User: The target is an acetyltransferase from Alphaproteobacteria.

Target sequence: MDNVIIGDGACLSPFVTLTSNIRIGKCFHANLYSYVEHDCTIGDFVTLAPGAKVNGDITIGDNAYIGSGAVIRQGITIGSGATVGMGAVVVRDVPPEATVVGNPAKLLVKNKPESSI

Starting antibody Fv, numbered sequentially along each chain: VH: QVQLVQSGGEVKKPGASVKVSCKASGYIFTEKYISWVRQAPGQGLEWMGWIDPLTGKTNYEQKFQGRVTMTTDTSTGTAYMELRSLTSDDTAVYYCARNLVYEYDDEIVIFMGVWGQGTTVTVSS VL: DIQLTQSPDSLAVSLGERATINCKSSQSLFSEFFQKNALAWYQQKPGQPPKLLIYWAGYRFSGVPDRFSGSGSGTDFTLTISSLQAEDVAVYYCQQGYSSDLTFGGGTKVDIK

A model of the two together, with the target as the first chain:
């Protein structure tokens, strides 16, 4: 594990693993048993919930939330402010401010007055 | 750091072909599509097509169907664009770009996040 | 085949003043599925490749200064530079990503007055 840079205010719980060539912004929170594999770029104010699995070559935008036990496929980009649901298996890039859930993860489409059923 | 480095400029005669290369580095080459975009002198941007390096699947803009071939060499992390039957109207700077692809169900949206430096192709008699 | 029309063709703005660029699409770029508009803005400085500024109509791409913002929905979109800087002299292009046949606007040249 080398070439890892983490900005100010990081909070890493026990059993968090960071491998190599990783850049992380300010106020990164990583909970129990989460990991970040090689060549990841993570923005400011990102939270990894317990057991979140950030595989290699992943980009995570500012303010994103990675839910408990979620798995992100190598090479994925998670947009700023996105939410990855608990246990989700992400195999596609996630737009900013979007919520994805399930295995494989799908966009959680919100109910709107003009689009129901 | 992600980089796309293109081959040098070329001068061609009408009727010839040109093959521009785009060497990718700083990421796993097969994980992102590559678009090719050109820009004639003093003109705007024109999308030519994309290629999925993992499968070799391509999607060409209608104007270039039959004249363009996009390929990749995954062992070197290099994308190629070949344009045949050149005319003076093909004089342009040719760019490769790494795509942002948002594909869920049948919805596909594409933007271009990282660009190569461009390759000038001049077609003159 | 989606056509994008930019206006104006060129624009001169004093340093520190607001620059506004418009892009109009021949059809709606709103995705019901993504709940977002499939539109991007690019900056191209002289002698350089384009750089992505705004995607999904209103979201700044990584590393883009706060003075750049995008707005609009459906067919009418705007790029705003809130306080023009010297390094913002460039041509700006909109691009629709909604269809498999991507198209760009004709460009808007921004200069300092």
């Amino acid at each position: 594990m080398d070439n890892v840079i983490i900005g100010d205010g990081a909070c890493l719980s026990p059993f968090v693993t960071l491998t190599s060539n990783i850049r992380i912004g300010k106020c990164f929170h990583a909970n129990l048993y989460s990991y970040v594999e090689h060549d990841c770029t993570i923005g400011d104010f990102v939270t990894l919930a317990p057991g979140a699995k950030v595989n290699g070559d992943i980009t995570i935008g500012d303010n994103a939330y990675i839910g408990s036990g979620a798995v992100i496929r190598q090479g994925i980009t998670i947009g700023s402010g996105a939410t990855v649901g608990m246990g989700a298996v992400v195999v596609r890039d996630v737009p900013p401010e979007a919520t994805v859930v399930g295995n494989p993860a799908k966009l959680l489409v919100k109910n709107k007055p003009e689009s129901s059923i | 750091q992600v980089q796309l480095v293109q081959s040098g400029g070329e001068v061609k005669k009408p009727g010839a072909s040109v093959k521009v290369s785009c060497k990718a580095s700083g990421y796993i080459f097969t994980e992102k599509y590559i678009s090719w975009v050109r820009q004639a002198p003093g003109q705007g941007l024109e999308w030519m097509g994309w290629i999925d390096p993992l499968t070799g699947k391509t999607n060409y803009e209608q104007k270039f169907q039959g004249r363009v071939t996009m390929t990749t060499d995954t062992s070197t992390g290099t994308a190629y664009m070949e344009l045949r039957s050149l005319t003076s109207d093909d004089t342009a700077v040719y760019y490769c770009a790494r795509n942002l692809v948002y594909e869920y169900d049948d919805e596909i949206v594409i933007f271009m996040g990282v660009w190569g430096q461009g390759t000038t192709v001049t077609v003159s008699s | 085949d989606i056509q994008l029309t930019q206006s104006p063709d060129s624009l001169a703005v004093s340093l520190g003043e607001r620059a506004t660029i418009n892009c109009k699409s021949s059809q709606s770029l709103f995705s019901e599925f993504f709940q977002k508009n499939a539109l991007a803005w690019y900056q191209q400085k002289p002698g350089q490749p384009p750089k992505l500024l705004i995607y999904w109509a209103g979201y700044r791409f990584s590393g883009v200064p706060d003075r750049f913002s995008g707005s609009g929905s459906g067919t009418d979109f705007t790029l705003t530079i809130s306080s023009l800087q010297a390094e913002d002299v460039a041509v700006y292009y909109c691009q629709q990503g909604y269809s498999s046949d991507l198209t760009f606007g004709g460009g808007t040249k921004v200069d300092i007055k």

All structures and binding changes here are predictions, not measurements.

What's the predicted binding outcome of light-chain Q35W?

Model: A large reduction. Q35, in CDR-L1, has no steady target contact, and with tryptophan there the complex cannot be modelled reliably. The bulky ring may disturb the loop, but the contacts offer no explanation. The starting design remains the baseline.

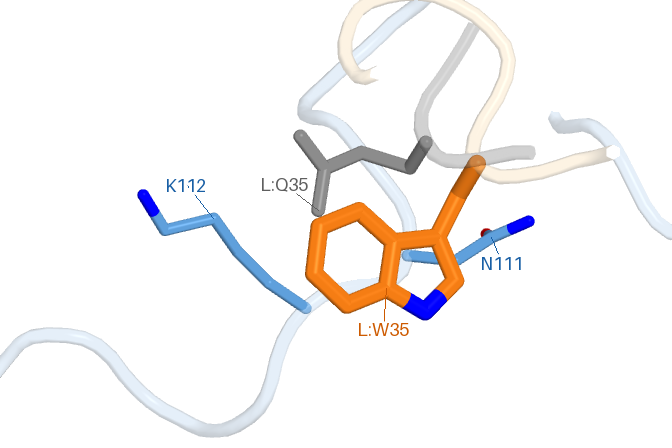
Light-chain Q35W is shown near target N111 and K112, with the old side chain gray, the new one orange and target residues blue. These views use one predicted model apiece and draw its polar contacts as dashes; a bond that most other predictions lack is treated as absent in the text.

User: Hypothetically, would light-chain F33Y make binding worse or better?

Model: Worse, by prediction, so the baseline stays. F33 in CDR-L1 rests against target L107, which tyrosine only grazes. Heavy-chain Y104 also loses its packing with target R92 and its hydrogen bond to the target D93 backbone. The added hydroxyl probably suits this hydrophobic spot poorly.

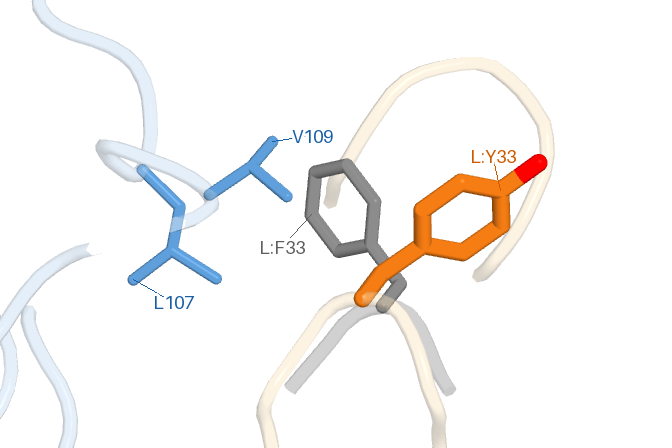
Light-chain F33Y is shown with target L107 and V109.

User: True or false: heavy-chain I28T with E103D changes binding very little.

Model: False; predicted binding improves, and this mutant becomes the baseline. In CDR-H1, I28 only leans on target Q74, whereas threonine hydrogen-bonds to it, a plausible match for a polar amide. Position 103 in CDR-H3 brushes target R92 before and after. Salt bridges also appear from heavy-chain E31 to target R73 and from heavy-chain R98 to target D57. Neither mutation can be credited alone.

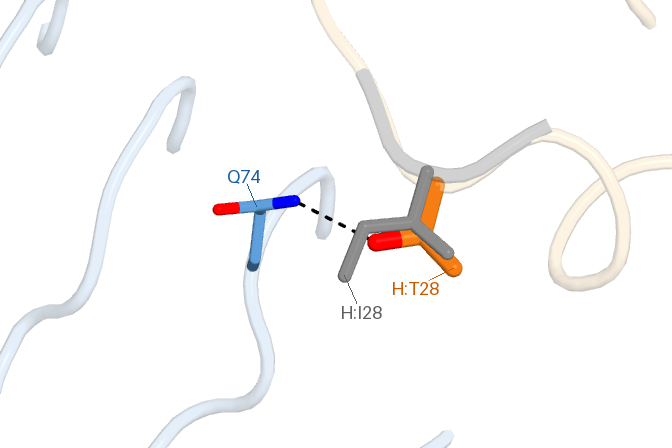
Heavy-chain I28T is shown with target Q74, the old binder laid onto the new pose.

User: Classify the heavy-chain L100V plus Y102W mutant as affinity-enhancing, affinity-reducing or neutral.

Model: Affinity-reducing in the prediction, so it is set aside. Both positions lie in CDR-H3. Valine gives up leucine's faint contact with target T77 and D93, while tryptophan covers target D93, V94 and P95 as tyrosine does. Heavy-chain D103 gains a backbone hydrogen bond to target R92, but heavy-chain V101 loses its bond to target D93, and the heavy-chain R98 salt bridge breaks. The size changes may shift the loop.

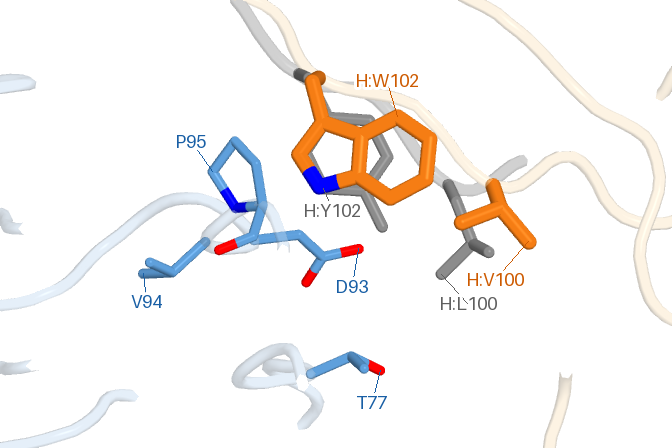
Heavy-chain Y102W and L100V are shown with target T77, D93, V94 and P95.

User: Do light-chain F34V, W56Y and S62H together bring about stronger binding than the baseline's?

Model: No, predicted binding weakens sharply, and the baseline stands. F34 in CDR-L1 contacts target P95 and L107. In CDR-L2, W56 lies against target P95 and P96, and S62 skims target T41 and T59. The mutant has no dependable bound structure. Prolines pack well against aromatic faces, so shrinking their partners may be costly, though histidine could also contribute.

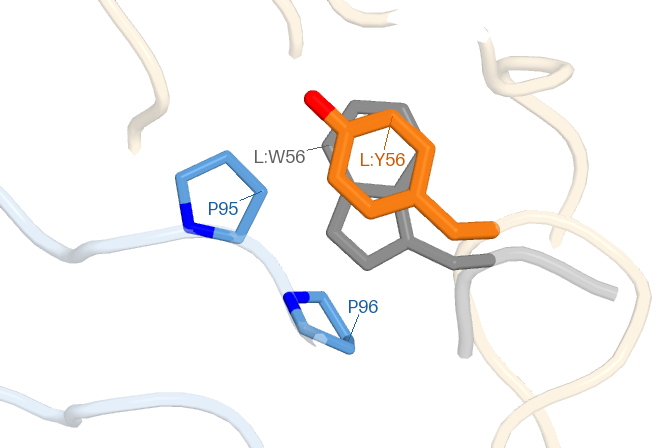
Light-chain W56Y is shown with target P95 and P96.

User: Does heavy-chain D103Q with light-chain Y59W leave affinity intact?

Model: No, predicted affinity drops steeply, so neither is kept. Heavy-chain D103 sits at the edge of target R92, while light-chain Y59 in CDR-L2 packs against target P96 and E97 and hydrogen-bonds to E97. The mutant's placement is too uncertain to read contacts. Losing the charge near arginine or the hydroxyl near glutamate could each matter.

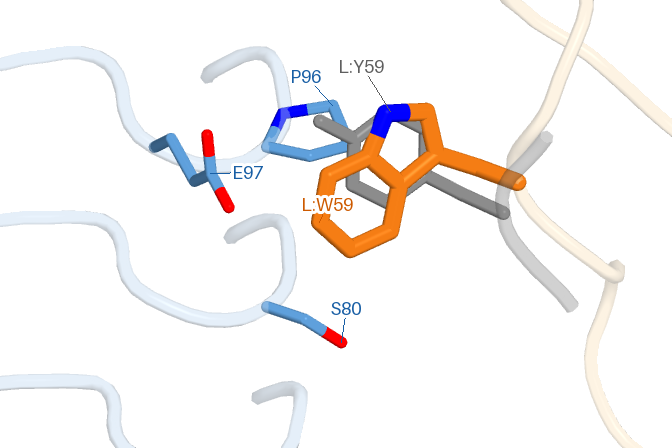
Light-chain Y59W is shown with target S80, P96 and E97.

User: What's the binding outcome of light-chain Y55W?

Model: A large predicted reduction, leaving the baseline unchanged. This framework tyrosine packs against target P96. Tryptophan keeps that contact and reaches target T77, but hydrogen bonds vanish from heavy-chain V101 to target D93 and from heavy-chain Y104 to the target R92 backbone. The larger ring seems to gain contact at the expense of CDR-H3's fit.

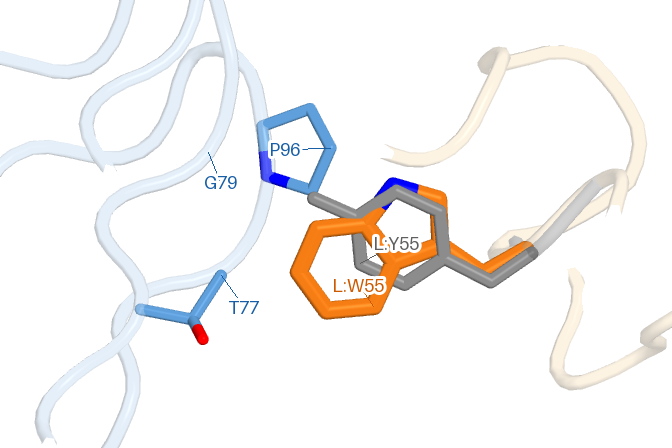
Light-chain Y55W is shown with target T77, G79 and P96.

User: Would heavy-chain K32Y with L100Y make binding worse or better?

Model: Much worse, as modelled, and both are discarded. K32 in CDR-H1 hydrogen-bonds to the target G75 backbone and forms a salt bridge with target D93, while L100 lightly touches target T77 and D93. No credible complex emerges for the mutant. Tyrosine cannot supply lysine's charge, and the added rings may crowd this region, but their effects are not separated.

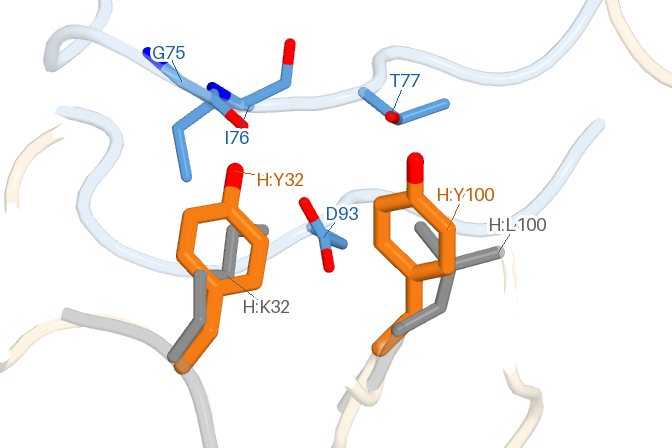
Heavy-chain K32Y and L100Y are shown with target G75, I76, T77 and D93, the mutant laid onto the baseline's pose.

User: True or false: heavy-chain F29I changes binding very little.

Model: False; binding is predicted to improve, making this the new baseline. Neither side chain at this CDR-H1 position steadily contacts the target. Yet in the heavy chain, L100 now packs against target T77, V101 gains a backbone-to-backbone hydrogen bond with target D93, and D103 forms a salt bridge with target R92. Heavy-chain E31 loses its packing and salt bridge with target R73. The effect appears indirect, perhaps from the smaller side chain letting the loops resettle.

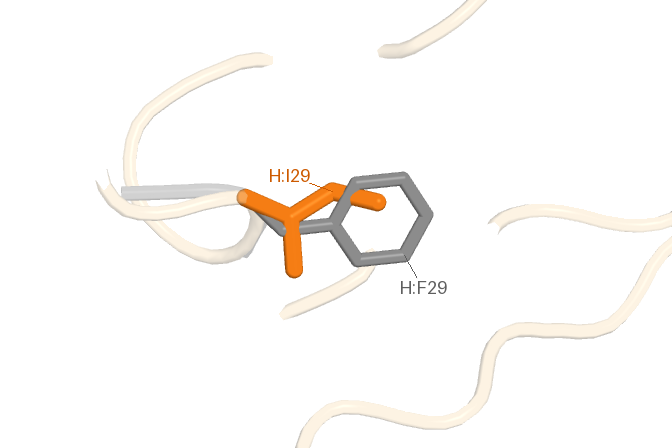
Heavy-chain F29I is shown, with no target residue close enough to draw.

User: How would you classify the heavy-chain V101A plus D105S mutant?

Model: As predicted to reduce affinity, so the baseline holds. In CDR-H3, V101 hydrogen-bonds through its backbone to target D93, which alanine scarcely reaches. Serine loses D105's marginal contact with target K106, and heavy-chain Y104 loses its bond to the target R92 backbone. Alanine has the same backbone atoms, so valine's branching may help position them, although D105S could share the blame.

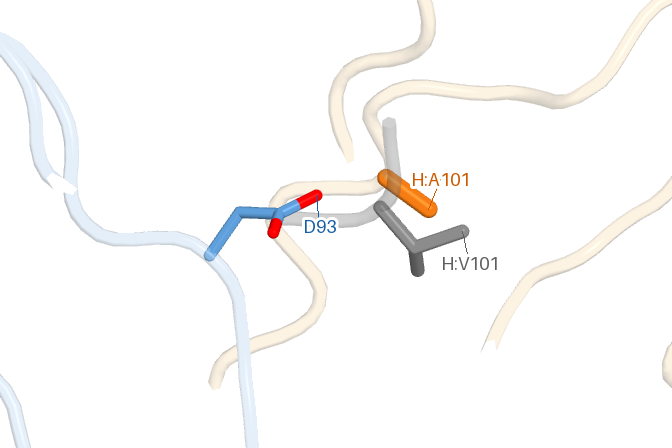
Heavy-chain V101A is shown with target D93.

User: Does heavy-chain R98I with light-chain Y59R bring about stronger binding?

Model: No, computed binding weakens greatly, and neither carries forward. Heavy-chain R98 in CDR-H3 forms a salt bridge with target D57, which isoleucine cannot do. Light-chain Y59 lies against target P96 and E97. Arginine might in principle pair with that glutamate, but it lacks the ring, and the mutant yields no trustworthy pose. Either loss could be responsible.

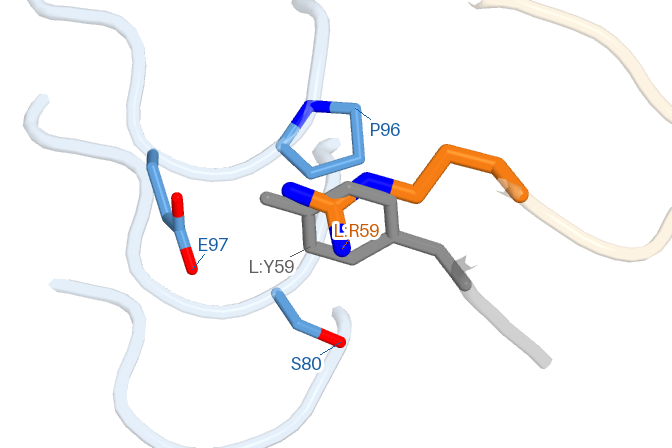
Light-chain Y59R is shown with target S80, P96 and E97.

User: Does heavy-chain L100F leave affinity intact?

Model: No, expected affinity drops, so leucine stays. Both side chains pack against target T77. Heavy-chain E31 regains packing with target R73, but framework contacts disappear: heavy-chain Q1's backbone hydrogen bond to target D39 and heavy-chain V2's packing with target D57. The ring finds no new partner and may nudge the binder out of position.

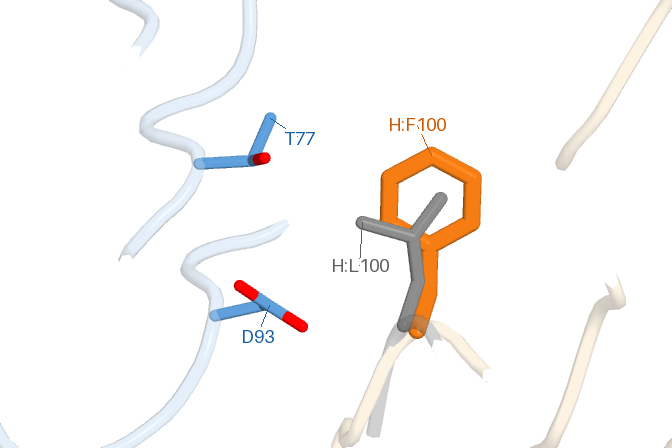
Heavy-chain L100F is shown with target T77 and D93.

User: What's the outcome of heavy-chain Y104F with light-chain F33L?

Model: A predicted reduction, and the baseline is retained. At heavy-chain 104 in CDR-H3, phenylalanine keeps the packing with target R92, V100, K106 and L107 but, lacking a hydroxyl, loses the hydrogen bonds to the backbone of target R92 and D93. Light-chain L33 keeps target L107 but loses V109. The heavy-chain Q1 and V2 contacts also go. Both mutations remove interactions, so either may contribute.

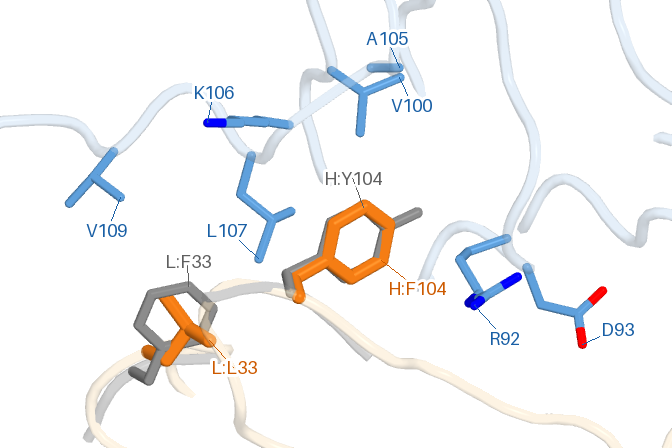
Heavy-chain Y104F and light-chain F33L are shown with target R92, D93, V100, K106, L107 and V109.

User: Would heavy-chain E31S and Y102F with light-chain F34Y make binding worse or better?

Model: Better, by prediction, and all three join the baseline. In CDR-H1, E31 packs against target Q74 and hydrogen-bonds through its backbone to target R73, while serine only skims that area. Heavy-chain F102 retains contact with target D93, V94 and P95, and light-chain Y34 with target P95 and L107. Heavy-chain T28 regains its hydrogen bond to target Q74, perhaps because serine leaves more room. The contacts do not show which mutation drives the gain.

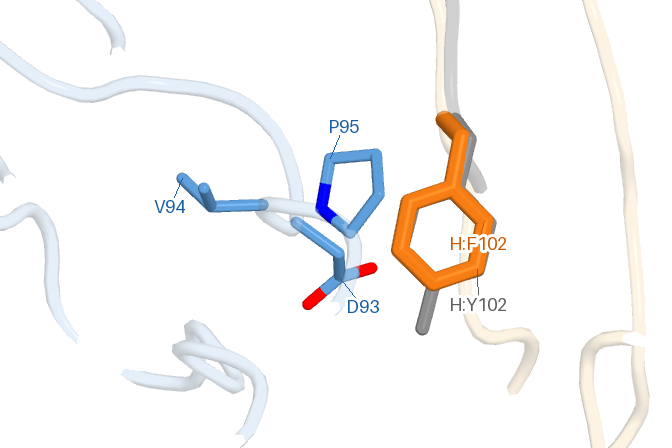
Heavy-chain Y102F is shown with target D93, V94 and P95.

User: Which design is best overall, and what does this target want?

Model: That last mutant, which has a confidently modelled interface and is predicted to bind far better than the start. It carries heavy-chain I28T, F29I, E31S, Y102F and E103D, plus light-chain F34Y.

Final sequence: VH: QVQLVQSGGEVKKPGASVKVSCKASGYTITSKYISWVRQAPGQGLEWMGWIDPLTGKTNYEQKFQGRVTMTTDTSTGTAYMELRSLTSDDTAVYYCARNLVFDYDDEIVIFMGVWGQGTTVTVSS VL: DIQLTQSPDSLAVSLGERATINCKSSQSLFSEFYQKNALAWYQQKPGQPPKLLIYWAGYRFSGVPDRFSGSGSGTDFTLTISSLQAEDVAVYYCQQGYSSDLTFGGGTKVDIK

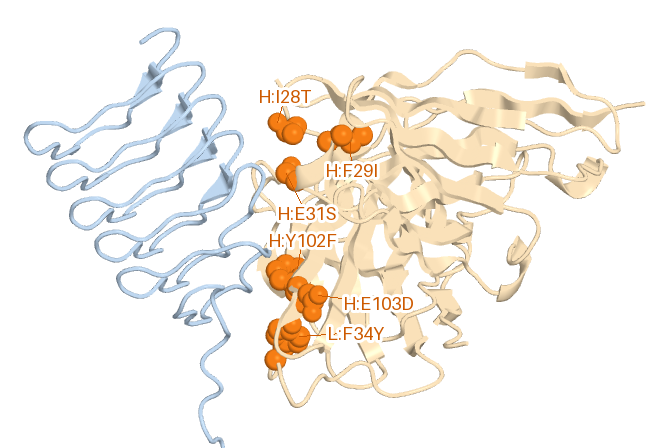
The whole final complex is shown, with the target pale blue, the binder pale orange and side chains that differ from the start as orange spheres.

The predictions favor aromatic cover over the target's hydrophobic loop residues. Heavy-chain F102 and light-chain Y34, Y55, W56 and Y59 surround target P95 and P96, while light-chain F33 meets target L107 and V109.

They also favor a close polar fit at target R92 and D93, supplied in the heavy chain by the Y104 hydroxyl, the V101 backbone, acidic D103 and basic K32. Heavy-chain R98 supplies a positive charge for target D57, and small, polar heavy-chain T28 suits target Q74. Many of these preferences rest on combined mutations, whereas the benefit of isoleucine at heavy-chain 29 is isolated and apparently indirect.

The changes to avoid are tryptophan at light-chain 35 or 55, tyrosine at light-chain 33 and phenylalanine at heavy-chain 100, each predicted to weaken binding on its own. Extra bulk or contact seems to offer little here if it disturbs the existing hydrogen bonds.